# What a nanobody needs to bind RacP: one computational design run, edit by edit

## The site on RacP

The residue to watch here is a tyrosine on the target. It sits on a helix, and the starting nanobody crowds around it from CDR1, CDR2, CDR3 and the framework. The target is RacP, a protein from Actinomycetes. Every structure below is a computational model and every verdict on binding is a predicted one; nothing was measured.

Target sequence (RacP): MPRRARPLSEYYGDLVRAALIEARPSGLQTRQLVAATRLKPSQVARGVRHLRDVSAAEHLTPIIWGRRHGYVFSDDPADWIEYEKRQFHQLLGRLTRLITGTLDPHLARCPDDEWAQLAVAQLTGVRATLAQLTR

Starting nanobody: QVQLVESGGGLVQAGGSLRLSCVVSGSFSSKNPMGWYRQAPGKQRELVAAITSKRRLFYVDSVKGRFTISKDNAKKTVYLQMNSLKPEDTADYFCNLLVRGNDAILVWGQGTQVTVSS

A model of the two together, with the target as the first chain:
């Protein structure tokens, strides 16, 4: 469960959320959020984080991001799935590079390392799951 | 249409008190987020105090314990009580209000000047 957010993060989240609601059906890039809220870029970033950590679940409003539209509250589940699959694909790539770039050579040099054996076994399953979810 | 008018600024000696008012014309709710900001000459505008959508309060460290944000829903007014004023509190003070409805609207006032003399 998320910890209770600080009031400042909640306030920035309130402002960012309002700007995104007003912009619908369009999204807003970070620079547009700065203009709409009159917050600094770092404060906008805190607001977006609050939306992802707290407000989206509370209001059942999935927040998504795309290069073309920025941040947006879409009502179309297909947009949510597209964003989710993109995120899973990115995680799969990062996990794969951790395994091939660090864990595999680690085990090759230290084949009896029980921690590395466990990590590879567990992460192999996670990698398979992410590959399945991105199909 | 929602408008905000700040008042209550002025000249005061260090250690003194002022109460700023922000009167809302139009829609007003106890759930509307609101904030007080200030801008000193040559500096960027900064948040001073806020009330969130869940009615939680925030104060920047430099004013905590000295300033109190509050609202009076019946009068459609937001207040900033400023006690133990210091010369570094000298600034233009602005309120804002997030008006909720089908279309969320962020509204700003025009400001009120506070000058604290040493």
């Amino acid at each position: 469960m998320p910890r209770r957010a600080r009031p400042l993060s909640e306030y920035y989240g309130d402002l960012v959320r309002a700007a995104l609601i007003e912009a619908r059906p369009s999204g807003l890039q970070t620079r547009q959020l700065v203009a709409a809220t009159r917050l600094k870029p770092s404060q906008v970033a805190r607001g977006v984080r609050h939306l992802r950590d707290v407000s989206a679940a509370e209001h059942l409003t999935p927040i998504i991001w795309g290069r073309r539209h920025g941040y947006v509250f879409s009502d179309d589940p297909a947009d949510w799935i597209e964003y989710e699959k993109r995120q899973f694909h990115q995680l799969l790539g990062r996990l794969t590079r951790l395994i091939t770039g660090t864990l595999d050579p680690h085990l090759a040099r230290c084949p009896d390392d029980e921690w590395a054996q466990l990590a590879v076994a567990q992460l192999t399953g996670v990698r398979a799951t992410l590959a399945q979810l991105t199909r | 249409q929602v408008q905000l008018v700040e008042s209550g600024g002025g000249l005061v000696q260090a250690g003194g008190s002022l109460r700023l008012s922000c009167v809302v014309s139009g829609s007003f709710s106890s759930k509307n987020p609101m904030g007080w900001y200030r801008q000193a000459p040559g500096k960027q505008r900064e948040l001073v105090a806020a009330i969130t959508s869940k009615r939680r309060l925030f104060y920047v460290d430099s004013v905590k314990g000295r300033f109190t944000i509050s609202k009076d829903n019946a009068k459609k007014t937001v207040y900033l009580q400023m006690n133990s004023l210091k010369p570094e509190d000298t600034a233009d003070y602005f309120c804002n209000l997030l008006v909720r409805g089908n279309d969320a609207i962020l509204v700003w006032g025009q400001g009120t000047q506070v000058t604290v003399s040493s």

Numbering runs sequentially along each chain, so it is not a standard antibody scheme.

That tyrosine is the target's Y11. The binder's P33, L47, A50 and T52 packed on it, while Y37 and N96 hydrogen-bonded to it. Acidic E10 and D14 lay close by, facing CDR2. Further along, CDR3 met a greasier patch around L15 and A18. Each candidate below was made from the running best at that point.

## CDR2 and CDR1 around Y11

The first candidate carried A50V, in CDR2. Where this edit was made, the binder's predicted affinity slipped by a large margin, so the start stayed the running best. A50 had packed on the target's Y11, and the model gave V50 no reliable placement. Valine is bulkier than alanine, so crowding against Y11 is a plausible reason.

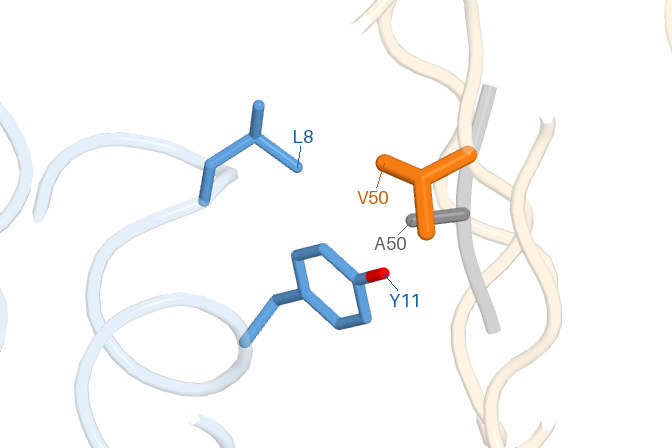
Close-up of A50V in the binder, with the old side chain gray, the new one orange and the target's L8 and Y11 blue. The close-ups each come from a single predicted structure, whose polar contacts are dashed; the description keeps to bonds found in a majority of the models.

The next candidate paired L57N in CDR2 with L98M in CDR3. Its predicted association with the target was strongly disfavored relative to the running best, which didn't change. L57 had only grazed the target's P7, while L98 had packed on A18. Neither new residue could be placed with confidence, so the contacts don't say which edit did the harm.

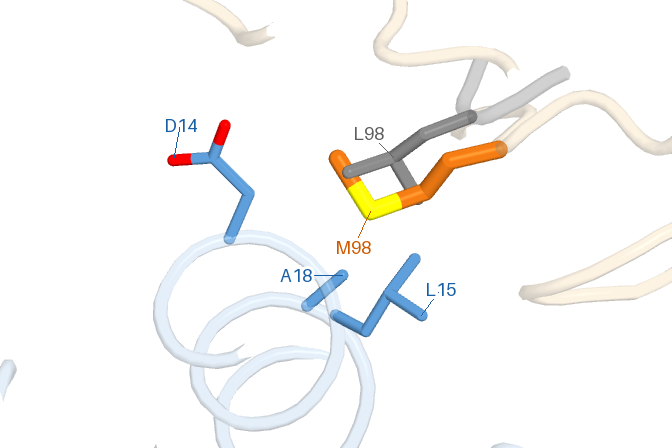
Close-up of L98M in the binder, with the target's D14, L15 and A18.

G35Y, in CDR1, came next. It was predicted to weaken binding to the target by a wide margin, and it was not kept. G35 had made only slight contact with the target's Y11, and the modelled position of Y35 was not dependable. A large ring replacing a residue with no side chain probably didn't fit.

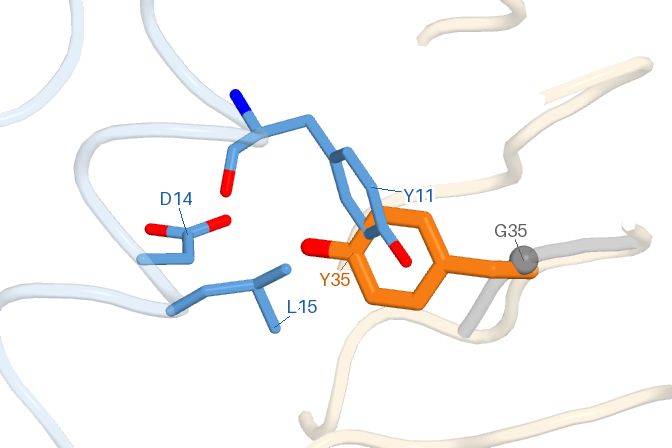
Close-up of G35Y, laid onto the earlier design's pose, with the target's Y11, D14 and L15.

## R56 and the target's E10

R56 in CDR2 formed a salt bridge with the target's E10, hydrogen-bonded through its side chain to the backbone of A5 and packed on P7, despite having the like-charged R4 nearby. The R56Y variant was predicted to bind the target far worse, so R56 stayed. The model couldn't settle where Y56 went. Tyrosine carries no positive charge to pair with E10, which probably mattered.

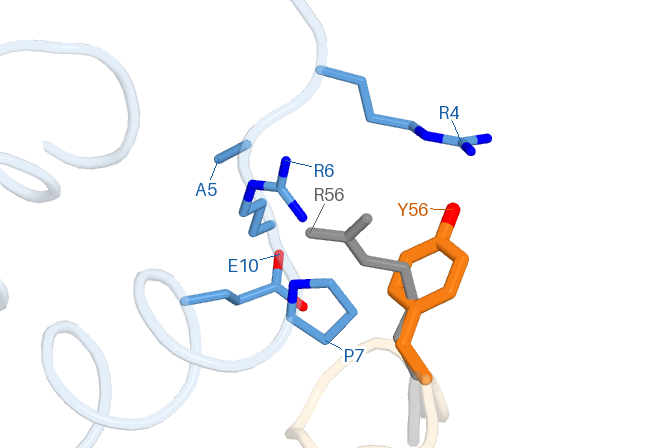
Close-up of R56Y, laid onto the earlier design's pose, with the target's R4, A5, R6, P7 and E10.

R56N tested the same position with a smaller, polar side chain. The interface after this edit was predicted to be plausibly less stable, a plain loss though not as severe a verdict as for R56Y, and the running best held. N56 had no trustworthy placement either. Asparagine is also neutral, so the missing charge is again the likeliest reason.

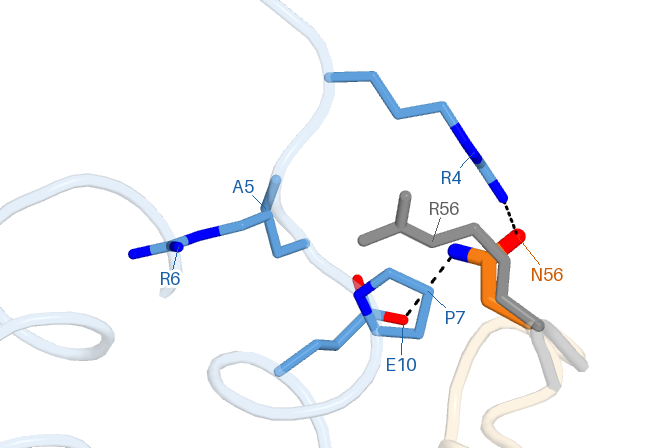
Close-up of R56N in the binder, with the target's R4, A5, R6, P7 and E10.

## CDR3 at A18, CDR2 at L8

L98A trimmed the CDR3 leucine that packed on the target's A18. Where it was made, the binder's predicted affinity climbed clearly, and this candidate became the running best. The contacts don't explain the gain: A98 only brushed L15 and A18, and the framework's R45 lost its hydrogen bond to the backbone of the target's R38 and its packing there.

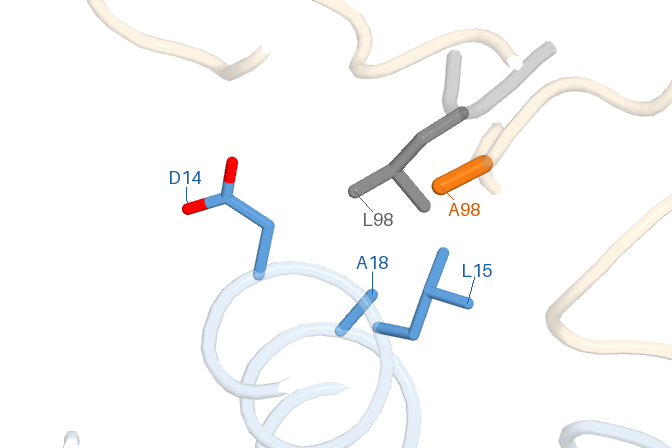
Close-up of L98A in the binder, with the target's D14, L15 and A18.

F58Y followed, in CDR2. For the binder carrying it, the predicted association was on par with the running best, which therefore kept F58. Y58 packed on the target's L8 just as F58 had, and keeping the aromatic ring probably explains the even result. Elsewhere, R100 traded its salt bridge with E22 for a hydrogen bond to H59 and came near the like-charged R17, while A104 gained packing on I21 and I105 lost its packing on A18 and A19.

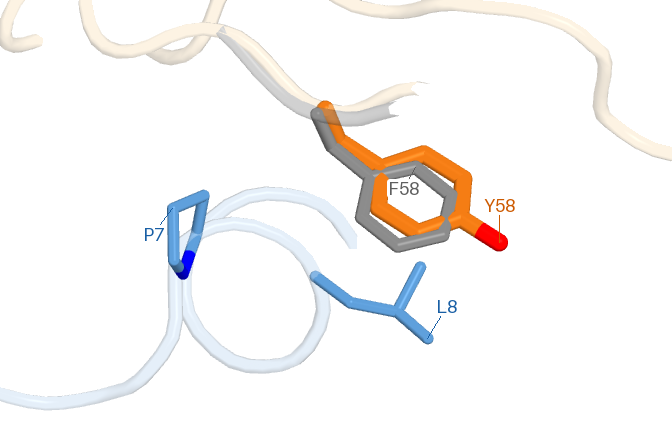
Close-up of F58Y in the binder, with the target's P7 and L8.

## Loop cores and the CDR3 patch

G35R and L57I were then made together. The pair was predicted to weaken binding to the target greatly, and it was dropped. G35 and L57 had each touched the target only lightly, at Y11 and P7, and the model was unsure of both replacements. Arginine's bulk at 35 may be to blame, as with G35Y, but L57I wasn't tested alone.

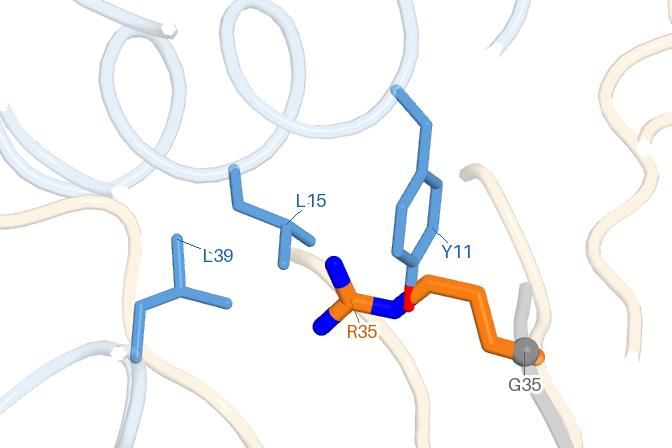
Close-up of G35R, laid onto the earlier design's pose, with the target's Y11, L15 and L39.

Another double candidate joined I51P in CDR2 to I105G in CDR3. This variant was predicted to bind the target far worse, leaving the running best in place. I51 had barely met Y11, but I105 had packed on the target's A18, A19 and E22. Neither P51 nor G105 was confidently positioned. Glycine has no side chain to replace that packing, a likely part of the loss, though the edits can't be separated.

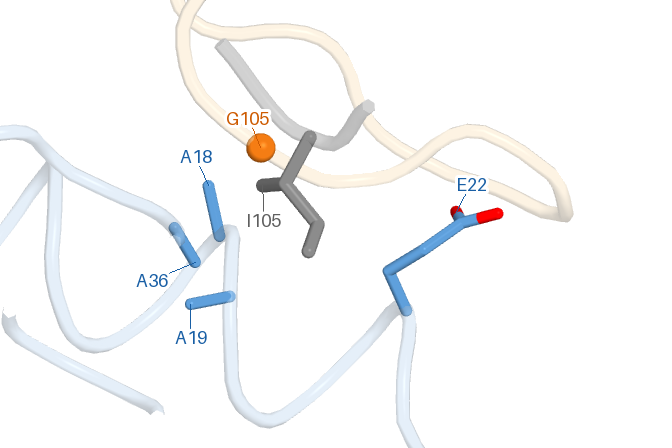
Close-up of I105G, laid onto the earlier design's pose, with the target's A18, A19, E22 and A36.

A98F and L106Q came next, both in CDR3. With them the interface was predicted to be plausibly less stable, a plain loss, and the running best stood. F98 packed on the target's L15, A18, A19 and T37, well beyond A98's light touch. Q106 gave up L106's packing on L15, kept T37 and gained R38, with a side-chain hydrogen bond to T37's backbone. N96 lost its hydrogen bond to Y11, and R100 its salt bridge with E22. A polar side chain may suit the spot beside L15 poorly, but neither edit was isolated.

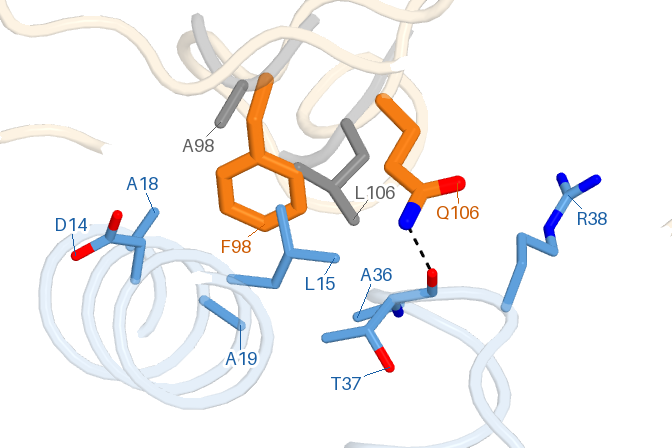
Close-up of A98F and L106Q in the binder, with the target's D14, L15, A18, A19, A36, T37 and R38.

## D14 and Y11 again

S53P changed a CDR2 serine that hydrogen-bonded to the target's D14 through both its backbone and its side chain. Where it was made, predicted affinity slipped heavily, and S53 was retained. P53 had no reliable modelled position. Proline's side chain can't hydrogen-bond, so at least that half of the link was probably lost.

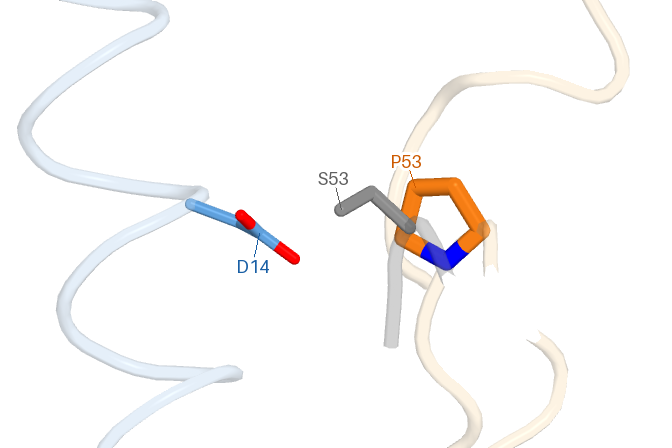
Close-up of S53P in the binder, with the target's D14.

N96S altered the CDR3 residue that hydrogen-bonded to the target's Y11. The predicted association was on par with the running best, so N96 remained. S96 held no lasting contact with the target, and R100's salt bridge with E22 disappeared too. Serine is shorter and may not reach Y11; the even result suggests that this hydrogen bond counts for little in the model.

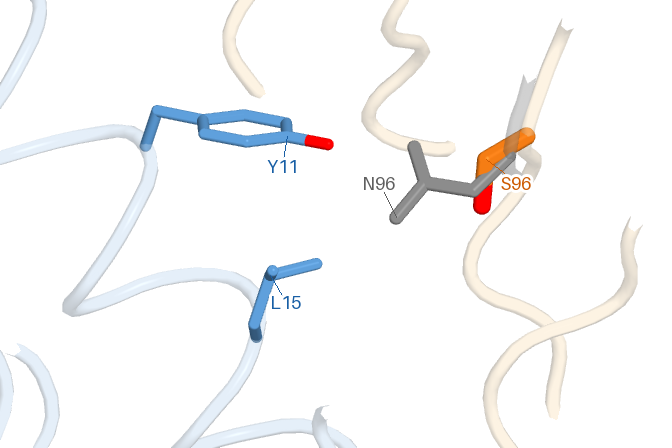
Close-up of N96S in the binder, with the target's Y11 and L15.

## Position 100 and its neighbors

F58Y returned, this time alongside R100F in CDR3. Together they were predicted to strengthen binding to the target clearly, and the pair became the running best. Y58 again packed on L8. F100 gave up R100's salt bridge with E22 and packed on the target's R17, A18 and I21. A104 now packed on A18 and I21, and L106 added A18, while I105 let go of A18, A19 and E22. Since F58Y alone had been neutral, R100F probably supplied the gain, perhaps because an aromatic ring suits this largely greasy patch. It was never tried without Y58.

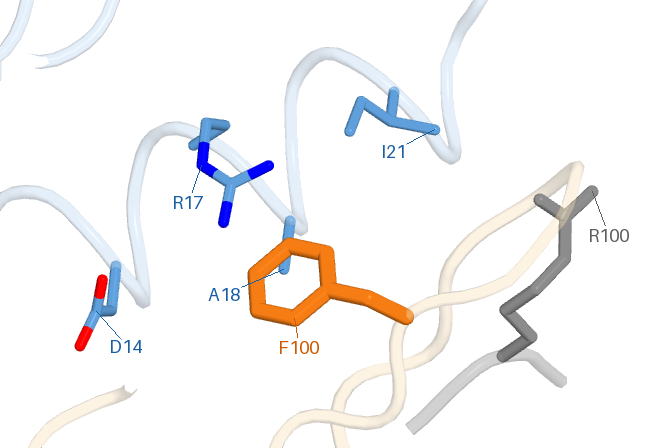
Close-up of R100F, with the old binder laid onto the new pose and the target's D14, R17, A18 and I21.

S53K and F100D were combined next. This variant was predicted to bind the target far worse, and it was rejected. K53 kept the backbone hydrogen bond to D14 but lost the side-chain one and sat near the like-charged R17. D100 formed a salt bridge with R17 but lost the packing on A18 and I21, and K54 lost its salt bridge with E10. Repulsion between K53 and R17 may have contributed; the two edits' shares can't be told apart.

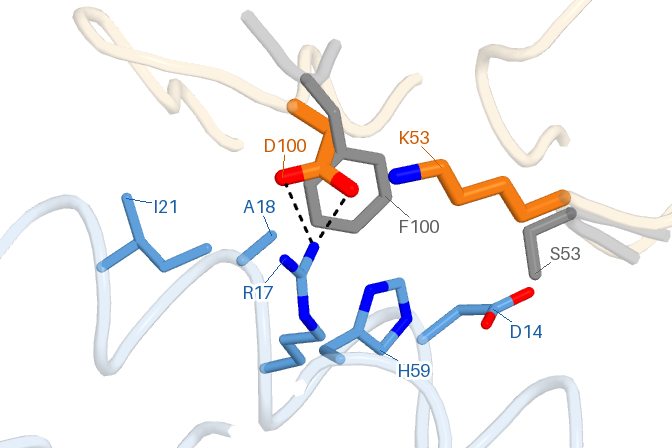
Close-up of F100D and S53K in the binder, with the target's D14, R17, A18, I21 and H59.

K54S in CDR2 and N102P in CDR3 made up the following candidate. Its interface was predicted to be plausibly as stable as before, so neither edit was carried forward. S54 replaced K54's salt bridges with E10 and E58 by hydrogen bonds to E10 from its side chain and backbone, and S53 gained one to E10 as well. P102 lost N102's backbone hydrogen bond to the target's R24, and A104 swapped A18 for E22. New hydrogen bonds may have offset the lost charge pairing.

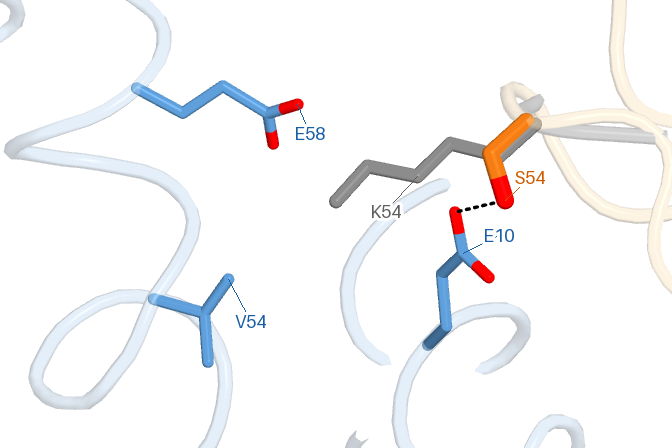
Close-up of K54S in the binder, with the target's E10, V54 and E58.

## The overall best

The best design was the one carrying L98A, F58Y and R100F. It was predicted to bind far better than the start, with a confidently modelled interface.

Final nanobody: QVQLVESGGGLVQAGGSLRLSCVVSGSFSSKNPMGWYRQAPGKQRELVAAITSKRRLYYVDSVKGRFTISKDNAKKTVYLQMNSLKPEDTADYFCNLAVFGNDAILVWGQGTQVTVSS

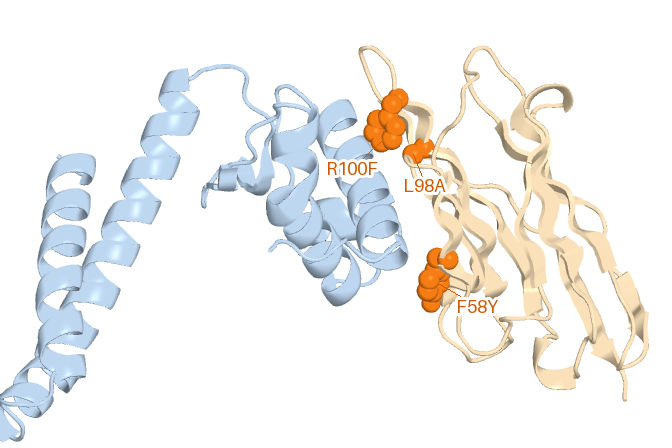
The whole final complex, with the target pale blue, the binder pale orange and the side chains that differ from the start as orange spheres.

## What this target wants from a binder

The predictions favor a small residue at 50, against Y11, and glycine at 35, where both large replacements did badly, one of them in a pair. They favor arginine at 56 to pair with E10; two neutral substitutes failed. At 53, serine's hydrogen bonds to D14 look worth keeping: proline alone was costly, and lysine was costly in company.

At 58, either aromatic ring served against L8. At 100, phenylalanine over R17, A18 and I21 looks best, with the caution that it was tested only beside Y58. Alanine beat leucine at 98 for reasons the contacts don't show, and phenylalanine there came only in a losing pair. Leucine at 106 and isoleucine at 105 are sensible to keep, though their replacements were never tested alone.

There seems to be more freedom at 96, where serine did as well as asparagine, and perhaps at 54 and 102, changed only together. Above all, avoid bulk beside Y11, loss of the positive charge facing E10, and added positive charge near R17.